# Shaping a helical minibinder against a DUF7344 protein

A phenylalanine projects from a helix near the N-terminus of the target, a DUF7344 domain-containing protein from Halobacteriales, and marks the centre of the site examined here. Leucines and alanines surround it, with charged side chains at the margins, and a C-terminal helix completes the surface.

Target sequence: MSGRTTGLAAWPSTADDADRLFAALGSASRREALAELGRRDDPAEVADLAASLAESTDRPDDADEVAVRLWHIDLPKLADLGLVTVDYGTRVAELTPDGRHAAAVTARHENGQ

Starting minibinder, 67 residues: MSEEERRRERRREFLAFLIGPALIYFAARGIRDPRKGAEALLEYFPDLKPEAEEELEEMLKEAFAAQ

Folding the sequences together gives this model.
């Protein structure tokens, strides 16, 4: 952790960025993906992330569908917000410092609801 | 502290995380009323709305007063 996590006032900086944040975090499945990344100490392969998320629905056979959505929709939206980075060659996702903060608050909410 | 109060505290943390971005969003839309602000924000979070609206309104009252 760089120790330069700036908090909410430094991010986002425009109304359009705020709208994108709310839209991205308004999806319960995207909040769960962010929280799952936050539970990991290291970058996650998309297939492994999808398998973990699919198990939370008691349907591991849906992991391929989850992986497709993660790869084409959810991770791009989180990356646009600067919350994750995605390596297209290895299909690995990693939280940024801002993403780790968001994951921490999201994880506490999802577990407490 | 009760289990319900712990759950409310966790929800408050998530709502607090949203306050800064919300103020930017409200300024662009001319929203200055905490009740209207809470309603507008919770349109994005329908799963939170039944329990969060009153608490978010109170948090926004504080946030607007500090401006």
């Amino acid at each position: 952790m760089s120790g330069r996590t700036t908090g909410l006032a430094a991010w986002p900086s425009t109304a359009d960025d705020a709208d994108r944040l709310f839209a991205a975090l308004g999806s319960a499945s995207r909040r769960e993906a962010l929280a799952e990344l936050g539970r990991r100490d290291d970058p996650a392969e998309v297939a492994d992330l999808a398998a973990s998320l699919a198990e939370s629905t008691d349907r591991p056979d849906d992991a391929d569908e989850v992986a497709v959505r993660l790869w084409h929709i959810d991770l791009p939206k989180l990356a646009d917000l600067g919350l994750v980075t995605v390596d297209y060659g290895t299909r690995v996702a990693e939280l940024t410092p801002d993403g780790r903060h968001a994951a921490a608050v999201t994880a506490r909410h999802e577990n407490g609801q | 502290m009760s289990e319900e109060e712990r759950r409310r505290e966790r929800r408050r943390e998530f709502l607090a995380f949203l306050i800064g971005p919300a103020l930017i969003y409200f300024a662009a839309r001319g929203i200055r009323d905490p009740r209207k602000g809470a309603e507008a924000l919770l349109e994005y979070f329908p799963d939170l709305k039944p329990e969060a609206e009153e608490e978010l309104e109170e948090m926004l009252k504080e946030a607007f007063a500090a401006q």

All structures and binding outcomes described here come from computational prediction, and none has been measured.

In the starting design, binder Leu18, Pro21 and Tyr25 of helix 1, Leu41 and Tyr44 of helix 2, and Phe45 of the following loop gather around that phenylalanine, target Phe22. The earlier turns of helix 1 lie along the target's C-terminal helix. Each round mutates the best design so far, called the current lead.

## The contact faces of helices 1 and 2

In round 1, the variant carrying Tyr25→Ile and Tyr44→Gln is predicted to keep about the affinity of the starting design. Binder Ile25 preserves the tyrosine's contacts with target Asp19 and Phe22 and adds Ala18. Binder Gln44 still meets target Phe22, but gives up the hydrogen bond to Asp19 and the packing against Asp19 and Ala23. Among other shifts, binder Arg29 forms a salt bridge with target Asp19, which may offset that loss. Neither mutation is kept.

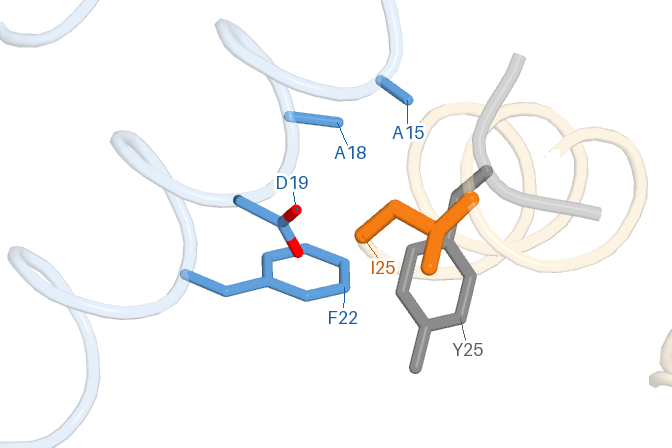
Tyr25→Ile beside target Ala15, Ala18, Asp19 and Phe22, with the old side chain in gray, the new one in orange and target residues in blue. The close-ups each come from a single predicted structure, whose polar contacts are dashed; the discussion ignores those that don't recur across predictions.

Arg7→Lys, in round 2, likely leaves complex formation unaffected in the model. The arginine, early in helix 1, rests against target Gly112, whereas the lysine finds no lasting partner. Nearby, binder Arg10 trades target Arg108 for His109, and binder Phe14 reaches target Leu25. The contact made by Arg7 appears replaceable, and the starting design remains the current lead.

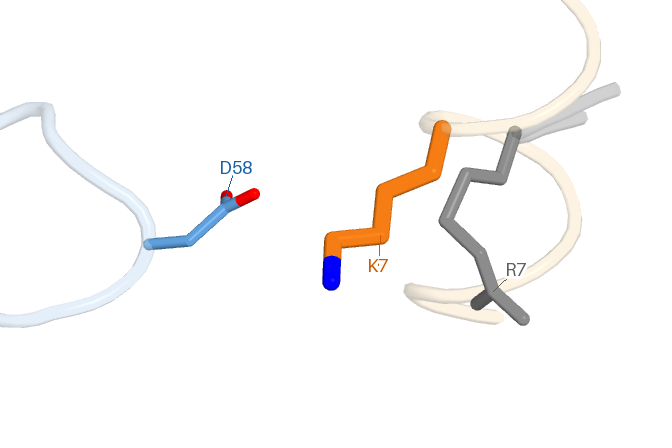
Arg7→Lys, with the earlier binder superimposed on the new pose and target Asp58 drawn.

With Arg10→Asp in place in round 3, predicted binding is stronger than for the current lead. On helix 1, the arginine lies against target Arg108 and Gly112, while the shorter aspartate meets only Arg108. No salt bridge appears, but replacing a positive charge with a negative one beside a target arginine plausibly relieves repulsion. Asp10 is carried forward.

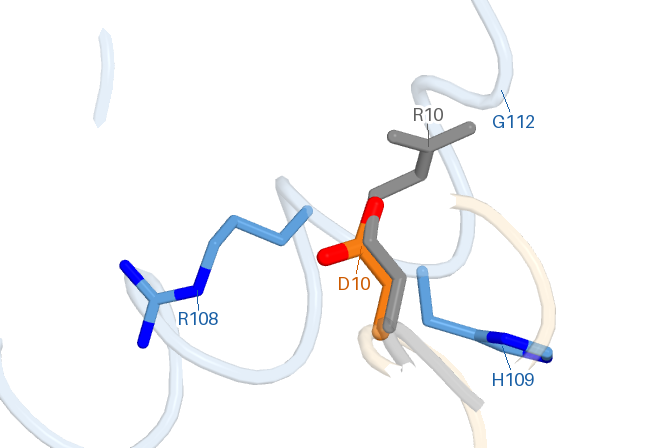
Arg10→Asp with target Arg108, His109 and Gly112.

Round 4 combines Glu13→Val and Leu18→Met in helix 1, and the model indicates a much weaker interface. Valine cannot reproduce the salt bridge from binder Glu13 to target Arg108 and makes no stable contact in its place. Binder Met18 extends the leucine's contact with target Phe22 to Leu21 and Leu25, while binder Phe17 loses target Ala102. The broken charge pair is a reasonable suspect, although the two mutations are not tested separately. Both are discarded.

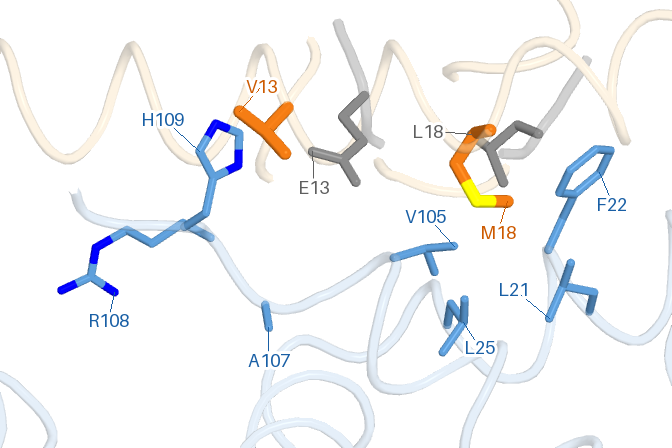
Leu18→Met and Glu13→Val, with target residues including Leu21, Phe22, Leu25, Val105 and Arg108.

## Helix 3 and the edges of helix 1

With Ala52→Thr in round 5, the binder is expected to hold the target about as firmly as before. Neither residue engages the target from this position in helix 3, so the added hydroxyl and bulk presumably have nothing to act on across the interface. The current lead keeps its alanine.

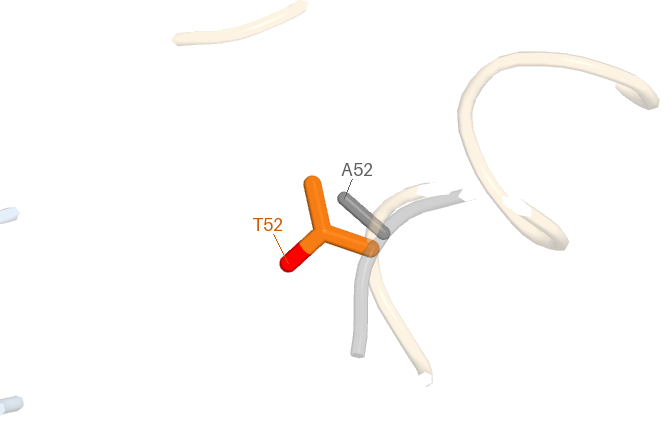
Ala52→Thr, with no target residue near enough to be drawn.

Introducing Arg11→Gly in round 6 brings no appreciable shift in predicted binding. In the current lead, this helix 1 arginine leans on target His109, which glycine only grazes. That contact therefore seems to contribute little by itself, and even glycine's low helix propensity carries no evident cost here. Arg11 is retained.

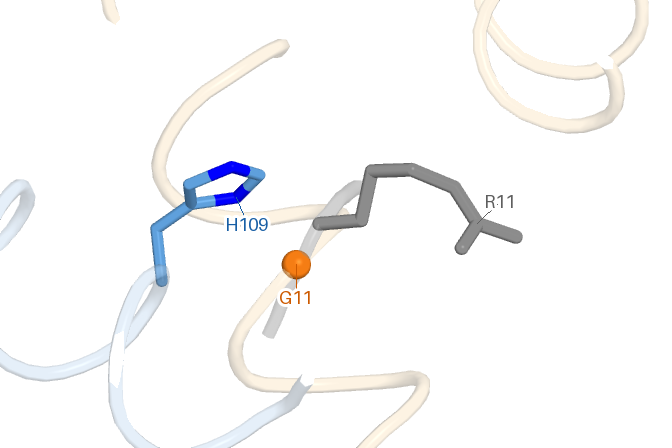
Arg11→Gly next to target His109.

The Glu54→Arg variant of round 7 is computed to have much the same affinity as the current lead. The mutation reverses a charge, as Arg10→Asp does, but neither side chain at this helix 3 position has a regular partner on the target. The value of a charge reversal probably depends on what lies across from it. The mutation is set aside.

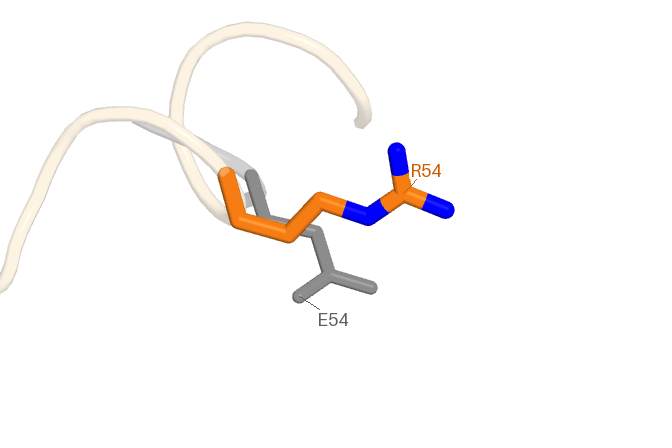
Glu54→Arg, with no target residue within drawing distance.

In round 8, Ala22→Gly together with Glu53→Arg likely favors complex formation, according to the prediction. Binder position 22, in helix 1, only brushes target Phe22 as either alanine or glycine, and position 53, in helix 3, makes no persistent contact before or after. The gains lie elsewhere: binder Phe17 reaches target Leu25, and binder Pro21 reaches target Ala18. Removing a methyl group may let helix 1 settle closer, or the charge change may act at a distance, so neither mutation can be credited alone. Both enter the current lead.

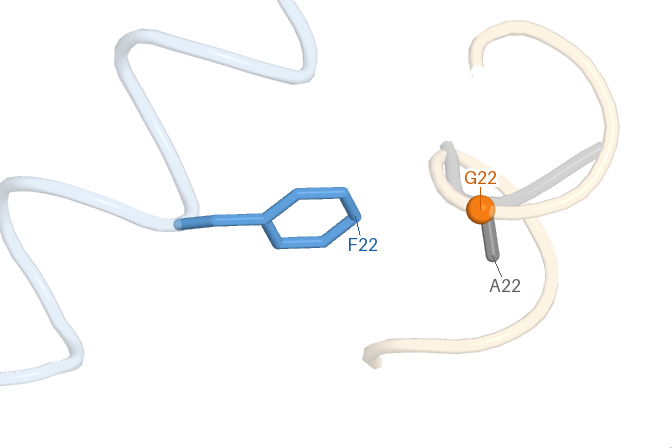
Ala22→Gly in the binder, beside target Phe22.

## The middle of helix 1, helix 2 and the adjoining loop

With Phe17→Ile in place in round 9, modelled binding is weaker than for the current lead. From the middle of helix 1, the aromatic ring spans target Leu8, Leu25, His101, Ala102 and Val105, whereas isoleucine meets only His109. Binder Arg7, Asp10 and Arg11 also lose their contacts with the target's C-terminal helix. The smaller, branched side chain apparently cannot fill the same space, hydrophobic though it is, and Phe17 stays.

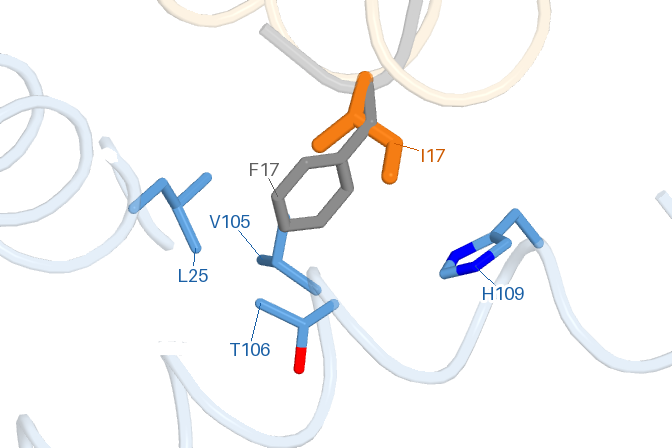
Phe17→Ile, with the earlier binder superimposed on the new pose, among target Leu25, Val105, Thr106 and His109.

For Pro46→Leu in round 10, the model reports a greatly weakened interface. The proline sits in the loop after helix 2 and makes only glancing contact with target Gly26, too little to explain so large an effect. Leucine has no stable target contact, and more distant pairings disappear: binder Arg11 with target His109, and binder Pro21 with target Ala18. Proline restricts the backbone, so it may hold the loop in a shape that presents its neighbours Phe45 and Asp47 to the target. The mutation is rejected.

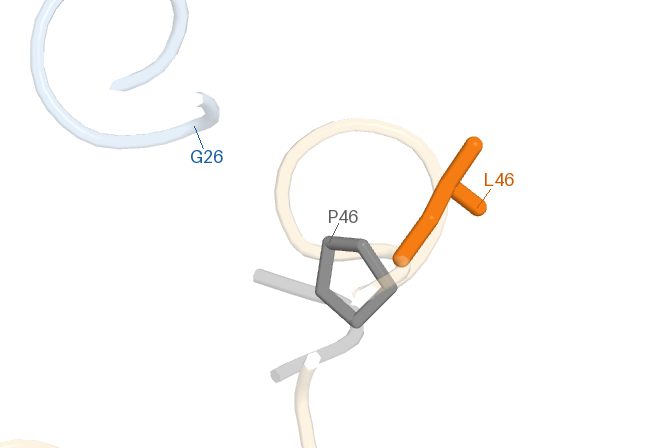
Pro46→Leu near target Gly26.

With Gly37→Ala in round 11, the binder is predicted to hold the target more firmly. Neither residue at this helix 2 position engages the target, although binder Pro21 gains a contact with target Trp11. Alanine favors helical structure more than glycine does, so the benefit may arise indirectly from a better-ordered scaffold. Ala37 joins the current lead.

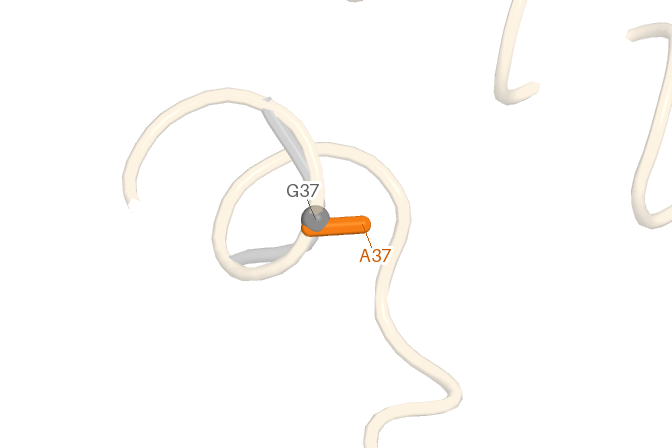
Gly37→Ala, with no target residue close enough to appear.

Introducing Asp47→Leu in round 12 produces a steep decline in predicted binding. The loop aspartate forms a salt bridge with target Arg31, and the uncharged leucine makes no lasting contact in exchange. Binder Arg7, Asp10 and Glu13 also cease to pack against target Gly112, Arg108 and Val105, respectively. This suggests that the charge pair helps to position the binder well beyond the loop itself. Asp47 is retained.

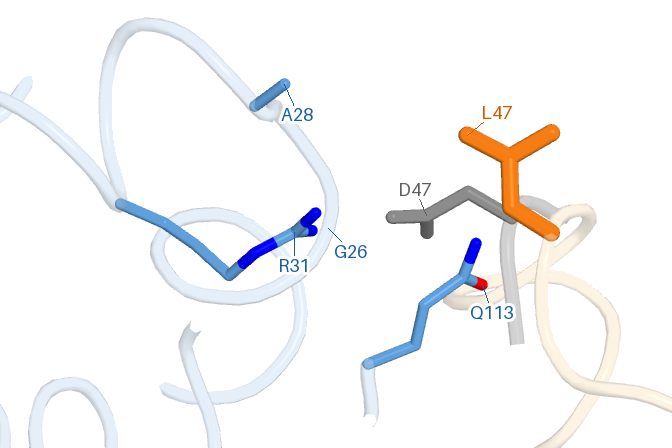
Asp47→Leu with target Gly26, Ala28, Arg31 and Gln113.

The Phe17→Asn variant of round 13 is expected to lose a great deal of affinity. The ring in the current lead lies against target His101, Ala102 and Val105, while asparagine scarcely reaches Val105. Binder Phe14 picks up target Leu25, but binder Asp10, Glu13 and Pro21 lose packing contacts. Read alongside the isoleucine result, this implies that the largely nonpolar patch prefers a broad ring and is especially ill served by a small polar amide. The current lead is unchanged.

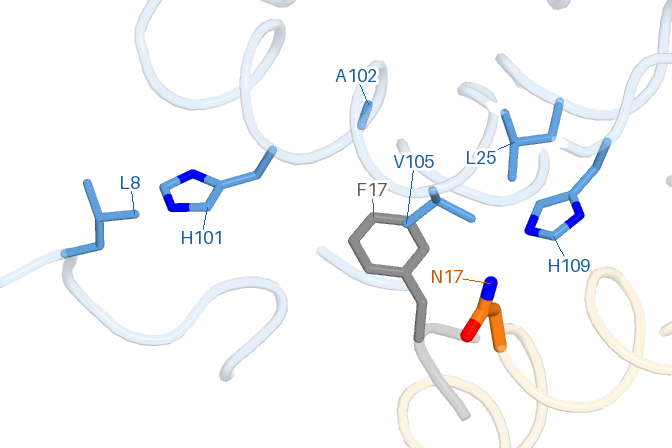
Phe17→Asn among target Leu8, Leu25, His101, Ala102, Val105 and His109.

## Around target Phe22 and Arg31

Tyr44→Ala, in round 14, is predicted to disfavor complex formation strongly. From helix 2, the tyrosine hydrogen-bonds to target Asp19 and covers Asp19, Phe22 and Ala23. Alanine merely skims target Phe22 and Gly26, and binder Leu18 loses its own contact with Phe22. Glutamine at this position also lacks the hydrogen bond in round 1, yet is tolerated alongside Tyr25→Ile. The difference may be that the earlier variant still packs against target Phe22 and engages Asp19 through binder Arg29. Tyr44 stays.

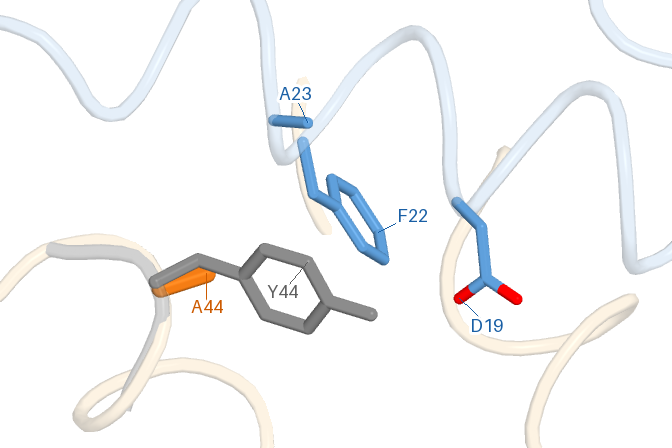
Tyr44→Ala beside target Asp19, Phe22 and Ala23.

With Leu18→Phe in place in round 15, computed binding is about the same as for the current lead. The larger helix 1 side chain keeps target Phe22 and adds Leu21 and Leu25, and binder Asp10 forms a salt bridge with target Arg108. Binder Phe45, however, loses contact with target Phe22, so the new ring may redistribute packing more than improve it. The mutation is not adopted.

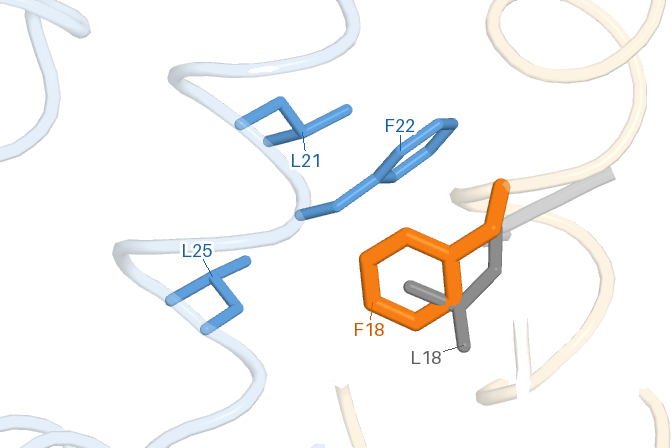
Leu18→Phe with target Leu21, Phe22 and Leu25.

Round 16 pairs Arg11→Met in helix 1 with Asp47→Ala in the loop, and the model finds the interface far weaker. Neither new residue holds on to the target, so the contact with target His109 from position 11 and the salt bridge to target Arg31 both vanish. Binder Phe17 gains target His109, but binder Arg7, Asp10 and Glu13 lose the same packing as in round 12. Because glycine is tolerated at position 11 and leucine is costly at position 47, the missing aspartate is the likelier cause, although this round does not isolate it. Both mutations are discarded.

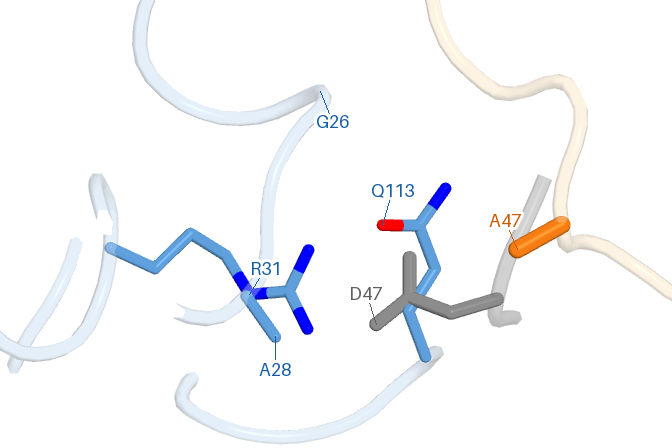
Asp47→Ala with target Gly26, Ala28, Arg31 and Gln113.

## The interface as a whole

The best design is the one reached in round 11. It carries Arg10→Asp, Ala22→Gly, Gly37→Ala and Glu53→Arg, and it is predicted to bind far better than the starting design, with a confidently modelled interface.

Final sequence: MSEEERRREDRREFLAFLIGPGLIYFAARGIRDPRKAAEALLEYFPDLKPEAREELEEMLKEAFAAQ

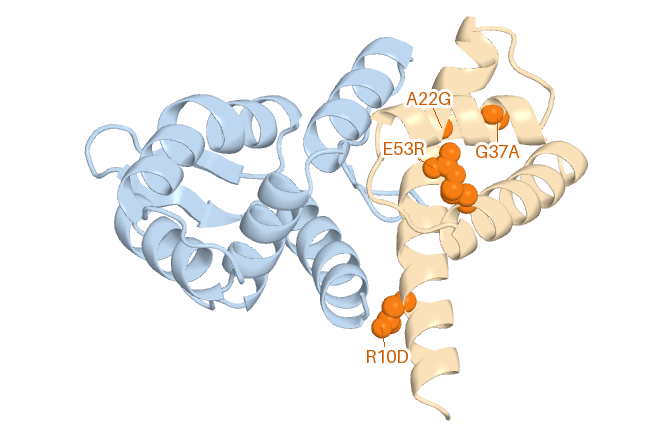
The final complex, with the target in pale blue, the binder in pale orange and the side chains that differ from the start as orange spheres.

The predictions favor a binder that encloses target Phe22 in nonpolar and aromatic side chains, supplied here by Leu18, Pro21, Tyr25, Leu41, Tyr44 and Phe45. Binder position 44 does best with a side chain long enough to pack against that ring, and tyrosine also offers a hydrogen bond to target Asp19. Extra bulk at binder position 18 brings no predicted gain. Against target His101, Ala102 and Val105, the preferred residue at binder position 17 is phenylalanine, ahead of both isoleucine and asparagine.

At the margins, the predictions favor acidic side chains facing the target's arginines: binder Asp47 opposite Arg31, and binder Asp10 and probably Glu13 opposite Arg108. Within the binder's scaffold they favor proline at 46, alanine at 37, and Gly22 with Arg53 as a pair, while positions 7, 11, 52 and 54 tolerate the single mutations tried. On this evidence, a designer should avoid removing the ring at 17, truncating 44 to alanine, exchanging the loop proline for leucine, or leaving the target's arginines without their acidic partners.